Biochemist: The target is a carboxypeptidase-like regulatory domain-containing protein from candidate-phyla bacteria, possibly just one domain of it, and the binder is a nanobody.

Target: MSAAGRLLRNRYVIVLGSLALATAAWNAYVALHDDGVIAGHVVAPDGRPAAGATVTLYERTLTTLEPRGTATTAEDGRFLFTGQRLHHFVLEARQEGVGVAPRTAYRLYFRGQNVTLPAPLALH

Starting nanobody: QVQLVESGGGLVQAGGSLRLSCAASGRIGSSHYMGWFRQAPGKEREFVAVVSSSGSSTDYAHSVKGRFTISRDNAKNTVYLQMNSLKPEDTAVYYCAVFEFLSGGRLKKYWGQGTQVTVSS

The predicted pose of the binder on its target:
Amino acid sequence: MSAAGRLLRNRYVIVLGSLALATAAWNAYVALHDDGVIAGHVVAPDGRPAAGATVTLYERTLTTLEPRGTATTAEDGRFLFTGQRLHHFVLEARQEGVGVAPRTAYRLYFRGQNVTLPAPLALH
Amino acid sequence: QVQLVESGGGLVQAGGSLRLSCAASGRIGSSHYMGWFRQAPGKEREFVAVVSSSGSSTDYAHSVKGRFTISRDNAKNTVYLQMNSLKPEDTAVYYCAVFEFLSGGRLKKYWGQGTQVTVSS
């Protein structure tokens, strides 16, 4: 068995082991520090913040779409759900006289993981 | 850099009322939510109520709707939780929280140290 063969196996073990430890540490950090936050914002068709819009949260199961709650957007169009222990969820936004943002599905790696949506929910 | 100081916890008989307060010190951005979580012994911390910075948006856990009311005083950066019709299952440490929306889509969290609420039967 060559010295190069031992070094390659040791490097693969070190790299793969380090990635596994980092993943486990990250998972434990999320489990201990996240509070099930789902946050984002809603915009009107003109791009301005949509204040007073209703955002509806559903949990997606294998066979059903279970309602979990509603939130009303603040003056800056922001909304916040907390305490959600979901892997899969769906958001829908609507505001009478303005429009509807269609249901959009999202997937999280961990129950209770915090997320801030990168894109707004756009009313059309 | 935001510090949260809770007050108003204590012992109360079932059916009674308590009012919790949480004063925030330090600078908080204009886009934030303040709220309350609780943790009973042996259970995970659970959401209770939250209110937006303007007071225009509120939300409650199902188990407390109709009994608890969240409000805020913007001049004092203080959030209140009025707890009515208290039940023994409401017994927990109640934590104040602030969720601040930052640029770049980041969310910053602040927690208080908690105040004990005990509801006797």
């Amino acid at each position: 068995m060559s010295a190069a063969g031992r070094l390659l196996r040791n490097r693969y073990v070190i790299v793969l082991g380090s990635l596994a430890l980092a993943t486990a540490a990250w998972n434990a950090y999320v489990a201990l520090h996240d509070d099930g936050v789902i946050a984002g914002h809603v915009v009107a068709p003109d791009g301005r913040p949509a204040a007073g819009a209703t955002v509806t949260l559903y949990e997606r199961t294998l066979t059903t779409l279970e309602p979990r709650g509603t939130a009303t957007t603040a003056e800056d169009g922001r909304f916040l759900f907390t305490g959600q222990r979901l892997h899969h969820f769906v958001l829908e936004a609507r505001q009478e006289g303005v429009g509807v943002a269609p249901r959009t599905a999202y997937r999280l790696y961990f129950r209770g993981q915090n997320v801030t949506l990168p894109a707004p929910l756009a009313l059309h | 850099q935001v510090q949260l100081v809770e007050s108003g916890g204590g012992l109360v008989q079932a059916g009674g009322s308590l009012r919790l307060s949480c004063a925030a010190s330090g600078r908080i951005g204009s886009s934030h939510y303040m709220g309350w979580f609780r943790q009973a012994p042996g259970k995970e911390r659970e959401f209770v109520a939250v209110v937006s910075s303007s007071g225009s948006s509120t939300d409650y856990a199902h188990s407390v709707k109709g009994r608890f009311t969240i409000s805020r005083d913007n001049a004092k950066n203080t959030v209140y939780l009025q707890m009515n019709s208290l039940k023994p299952e409401d017994t927990a440490v109640y934590y104040c929280a602030v969720f601040e929306f930052l640029s770049g889509g980041r969310l910053k969290k602040y927690w208080g140290q908690g105040t004990q609420v005990t509801v006797s039967s």

Numbering runs sequentially along each chain, without an antibody scheme. Where is the site?

Structural biologist: It covers target strands carrying Val37, Ala39, Arg78 and Leu80, and loops carrying Asp35, Asp76, Thr82 and Thr116. All structures and outcomes here are computed, so they are plausible but unmeasured. A candidate's mutations carry forward only if it beats the running best.

Biochemist: What about mutating the binder's phenylalanine 101 to histidine and glycine 105 to arginine?

Structural biologist: Both are in CDR3. Phe101 rests against the target's Ala39 and Arg78, and the Gly105 backbone hydrogen-bonds to its Thr116. Predicted binding is much weaker, with no reliable placement of the nanobody. A more polar ring or a bulky arginine could be responsible.

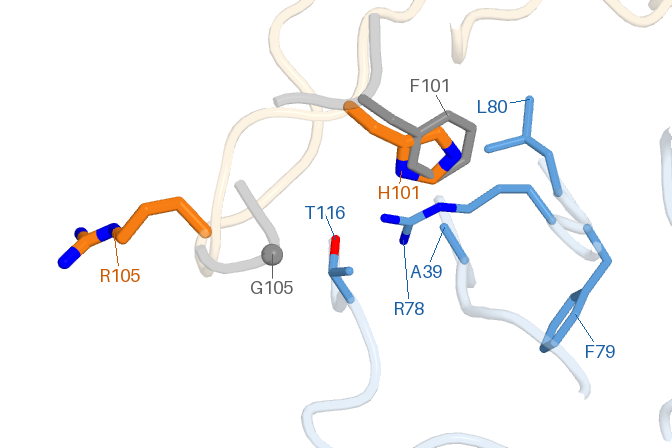
Phenylalanine 101 to histidine and glycine 105 to arginine, overlaid on the earlier pose near Ala39, Arg78 and Thr116, with old side chains gray, new ones orange and target residues blue. Each close-up shows one of several predicted models, with close polar atoms joined by dashes; the text follows the consensus of the predictions, so the two can differ.

Biochemist: And serine 56 to leucine with leucine 107 to serine?

Structural biologist: Ser56 in CDR2 grazes target Ala74 and Glu75, while Leu107 in CDR3 leans on target Val37. This candidate comes out far behind in the prediction, without a trustworthy pose. Losing hydrophobic cover over Val37 may matter, though neither mutation is isolated.

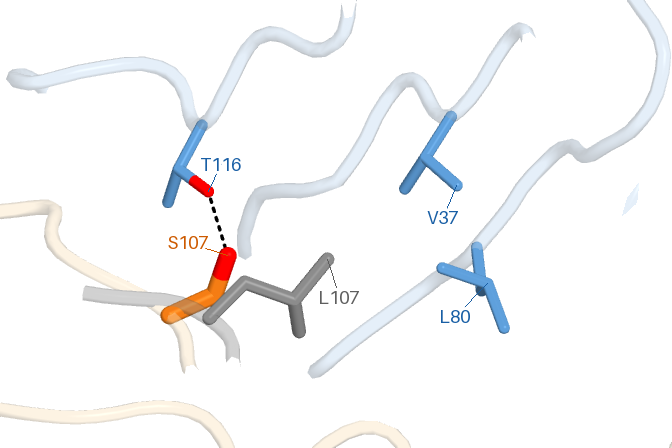
Leucine 107 to serine, beside target Val37, Leu80 and Thr116.

Biochemist: Serine 31 to asparagine with phenylalanine 101 to alanine?

Structural biologist: Ser31 in CDR1 hydrogen-bonds to target Asp76, and Phe101 covers target Ala39 and Arg78. Predicted binding is weaker, and the pose is uncertain. Removing the ring probably costs packing, but asparagine could contribute too.

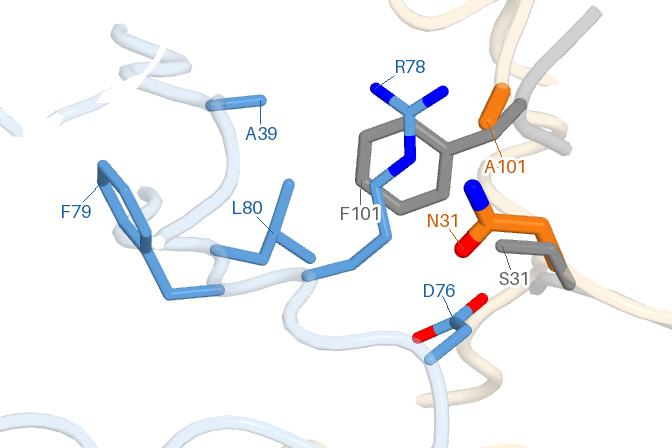
Serine 31 to asparagine and phenylalanine 101 to alanine, overlaid on the earlier pose near target Ala39, Asp76 and Arg78.

Biochemist: What does tyrosine 33 to valine do?

Structural biologist: This CDR1 tyrosine hydrogen-bonds to the target's Arg78 backbone and lies against its Phe79 and Leu80. The candidate falls far behind in the prediction. No dependable complex emerges, presumably because valine lacks both the reach and the hydroxyl.

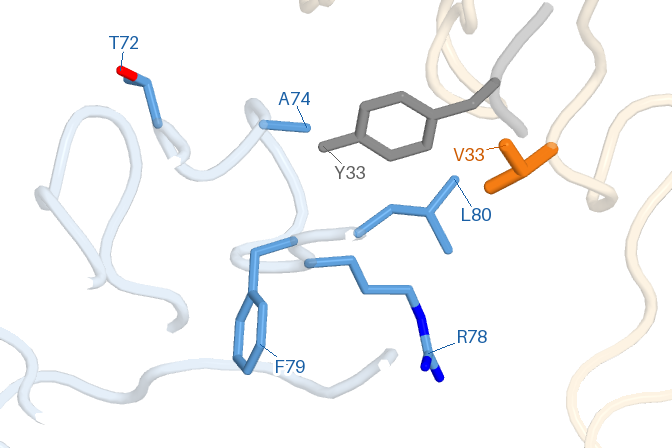
Tyrosine 33 to valine, beside target Arg78, Phe79 and Leu80.

Biochemist: And serine 31 to asparagine alone?

Structural biologist: That again replaces the serine bonded to target Asp76. Predicted binding is much weaker, with no settled pose, so this mutation is costly even with Phe101 intact. The amide may fit poorly while offering nothing in return.

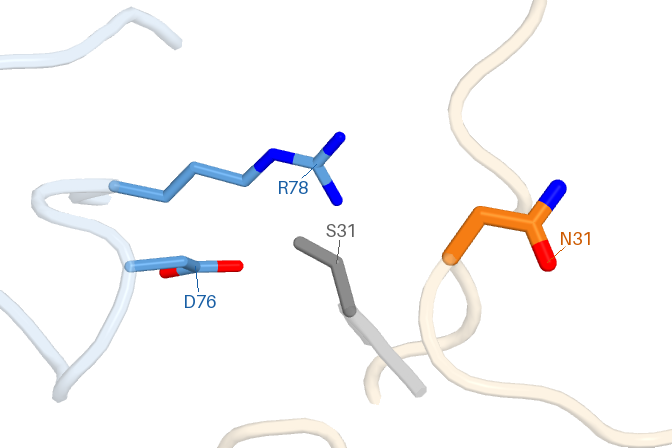
Serine 31 to asparagine, beside target Asp76 and Arg78.

Biochemist: Glycine 105 to glutamine with leucine 107 to isoleucine?

Structural biologist: The originals contact target Thr116 and Val37, respectively. The prediction is about level, so the starting design remains the running best. Gln105 keeps the backbone bond, touches target Thr116 and Pro118, and bonds to the Pro118 backbone, while Ile107 only skims Val37. Gains and losses may cancel.

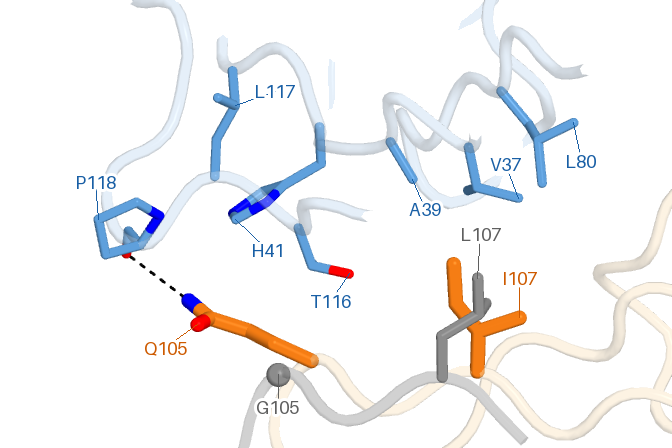
Glycine 105 to glutamine and leucine 107 to isoleucine, beside target Val37, Thr116 and Pro118.

Biochemist: How about tyrosine 33 to valine with glycine 105 to alanine?

Structural biologist: Tyr33 holds the target's Arg78 to Leu80 stretch, and Gly105 bonds to its Thr116. Predicted binding is far weaker, with no convincing placement. Valine alone has a similar effect, so this says little about alanine.

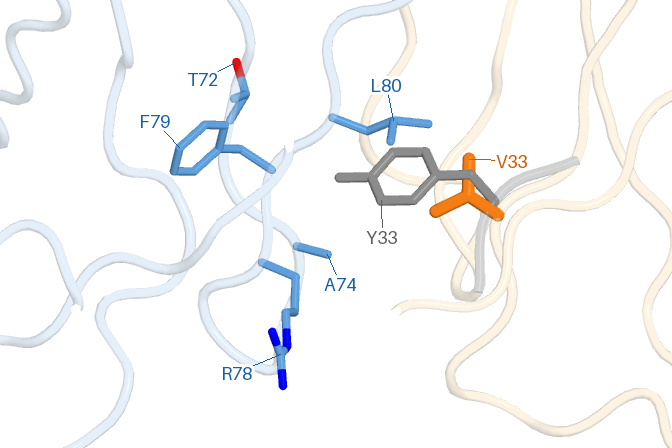
Tyrosine 33 to valine, overlaid on the earlier pose near target Arg78, Phe79 and Leu80.

Biochemist: Tyrosine 33 to glycine with serine 56 to arginine?

Structural biologist: Tyr33 sits on that same strand, while Ser56 brushes target Ala74 and Glu75. The pair comes out far behind in the prediction and cannot be placed reliably. Losing the tyrosine is the likelier cause, though arginine's share is unknown.

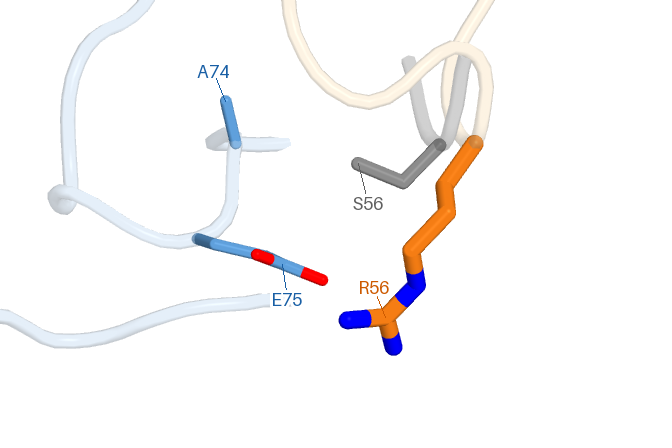
Serine 56 to arginine, overlaid on the earlier pose near target Ala74 and Glu75.

Biochemist: What about phenylalanine 99 to tyrosine?

Structural biologist: Phe99 in CDR3 nestles against target Val37, Leu80 and Thr82. Predicted binding is stronger, making this the running best. Tyr99 still covers Val37 and Leu80 and adds hydrogen bonds to target Asp35 and Thr82. The hydroxyl seems to suit this hydrophobic patch's polar rim, although binder Arg45 loses its salt bridge to Asp35.

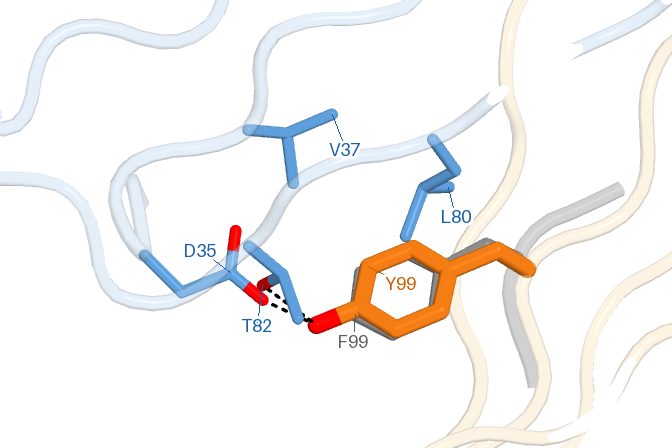
Phenylalanine 99 to tyrosine, beside target Asp35, Val37, Leu80 and Thr82.

Biochemist: With Tyr99 in place, tyrosine 33 to aspartate?

Structural biologist: Tyr33 still bonds to the target's Arg78 backbone and touches its Phe79 and Leu80. This candidate lands far behind in the prediction, lacking a credible pose. Like valine and glycine, aspartate probably cannot replace a long aromatic side chain.

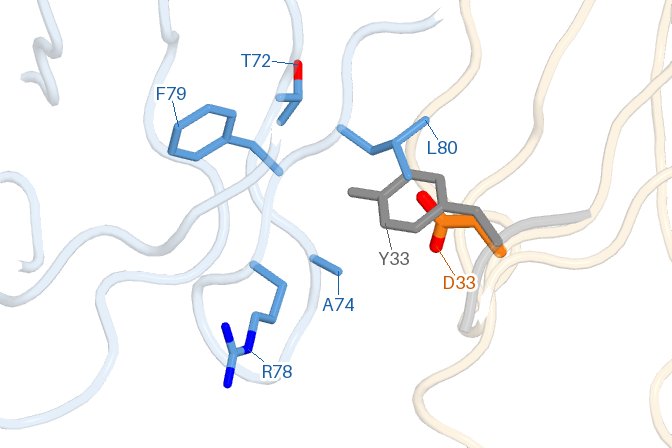
Tyrosine 33 to aspartate, overlaid on the earlier pose near target Arg78, Phe79 and Leu80.

Biochemist: And serine 31 to aspartate?

Structural biologist: The serine's partner is target Asp76. The mutation comes out ahead in the prediction and joins Tyr99 in the running best. Asp31 forms a salt bridge with target Arg78, apparently outweighing repulsion from nearby Asp76. Asparagine is similar in size but neutral, which suggests that charge matters.

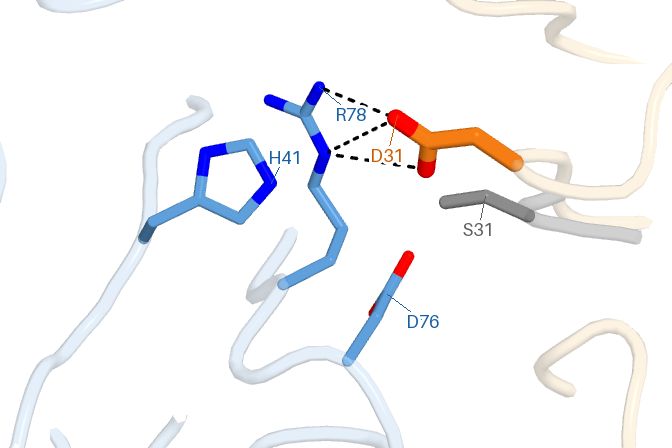
Serine 31 to aspartate, beside target His41, Asp76 and Arg78.

Biochemist: Glycine 105 to asparagine with lysine 109 to isoleucine?

Structural biologist: Gly105 now only grazes target Thr116. Lys109, also in CDR3, bonds to the target's His33 backbone and forms a salt bridge with its Asp35. Predicted binding is stronger, and both mutations enter the running best. Asn105 lies against Thr116 and bonds to its backbone, while Ile109 rests on Asp35, which Tyr99 no longer contacts. The new contacts may repay the lost salt bridge, but neither mutation can take sole credit.

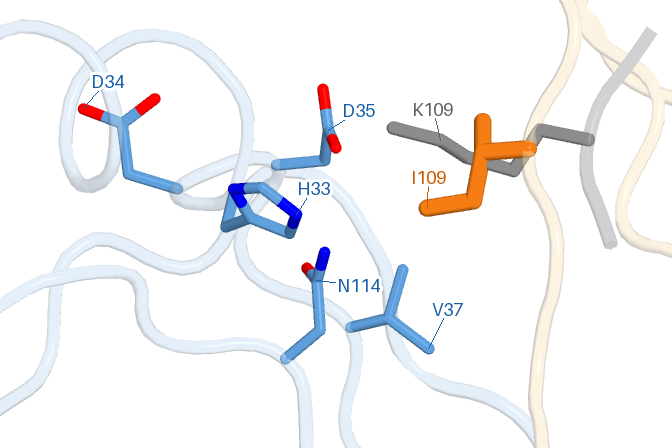
Lysine 109 to isoleucine, beside target His33, Asp35 and Val37.

Biochemist: What does aspartate 31 to glutamate do?

Structural biologist: Asp31 pairs with target Arg78, close to target Asp76. With glutamate, predicted binding is much weaker. Glu31 finds no lasting partner, Tyr33 loses its packing against Arg78, and Asn105 loses its bond to the target's Thr116 backbone. The extra methylene probably misplaces the charge.

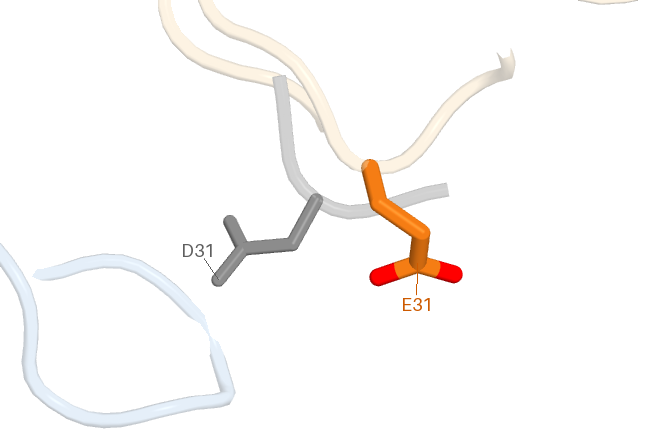
Aspartate 31 to glutamate, with the old binder overlaid on the new pose and no target residues drawn.

Biochemist: Serine 57 to arginine?

Structural biologist: Ser57 in CDR2 bonds to the target's Thr72 backbone and touches its Ala74. Arginine comes out behind in the prediction. It lies along both residues and bonds to the target's Thr73 backbone, while Phe101 loses contact with target Ala39. These contacts don't clearly explain the result.

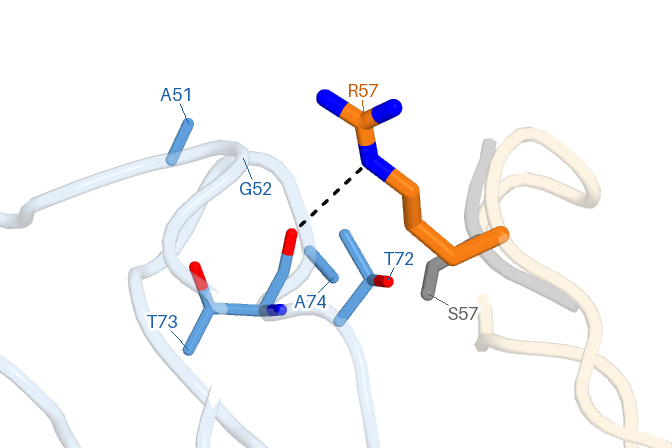
Serine 57 to arginine, beside target Thr72, Thr73 and Ala74.

Biochemist: And glycine 29 to serine with serine 57 to valine?

Structural biologist: Gly29 in CDR1 has no persistent target contact, and Ser57 meets target Thr72 and Ala74. Predicted binding is stronger, so both mutations are kept. Val57 gives up the hydrogen bond but sits against both residues, while Ser29 stays unengaged. A compact hydrophobic group may suit this spot, though an indirect effect of Ser29 is possible.

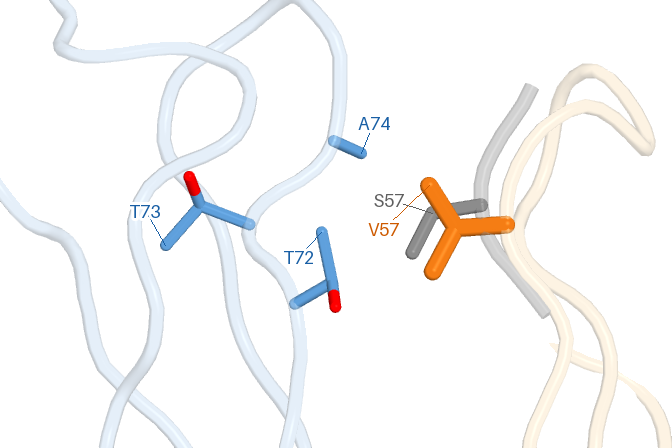
Serine 57 to valine, beside target Thr72, Thr73 and Ala74.

Biochemist: Which design is best overall?

Structural biologist: That candidate, whose sequence is: QVQLVESGGGLVQAGGSLRLSCAASGRISSDHYMGWFRQAPGKEREFVAVVSSSGSVTDYAHSVKGRFTISRDNAKNTVYLQMNSLKPEDTAVYYCAVYEFLSGNRLKIYWGQGTQVTVSS

It carries Ser29, Asp31, Val57, Tyr99, Asn105 and Ile109. Its predicted binding is far stronger than the starting nanobody's, and its interface is modelled with confidence.

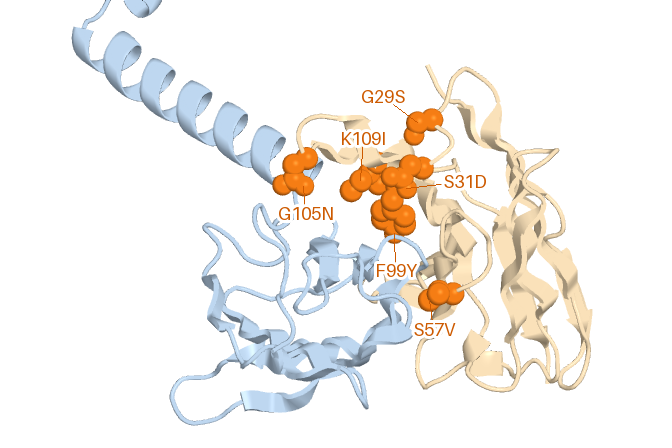
The whole final complex, with the target pale blue, the binder pale orange and side chains that differ from the start as orange spheres.

Biochemist: So what does this target want from a binder?

Structural biologist: The predictions favor an aromatic core over the target's strands: Tyr33 on Arg78 and Leu80, Tyr99 on Val37 and Leu80 with a hydrogen bond to Thr82, and Phe101 on Ala39, Arg78 and Leu80. Binder Leu107 adds cover over Val37. From the framework, Phe37 and Phe47 meet target Thr82, while Arg45 and Trp111 engage target Asp35.

Around that core, they favor a short acid at binder position 31, facing target Arg78. Less certainly, since each arrives with another mutation, they favor compact valine at 57, a hydrogen-bonding amide at 105 facing target Thr116, and isoleucine at 109. They argue against small replacements for Tyr33, asparagine or glutamate at 31, and arginine at 57. On the evidence of paired mutations only, they also discourage making Phe101 or Leu107 smaller or more polar.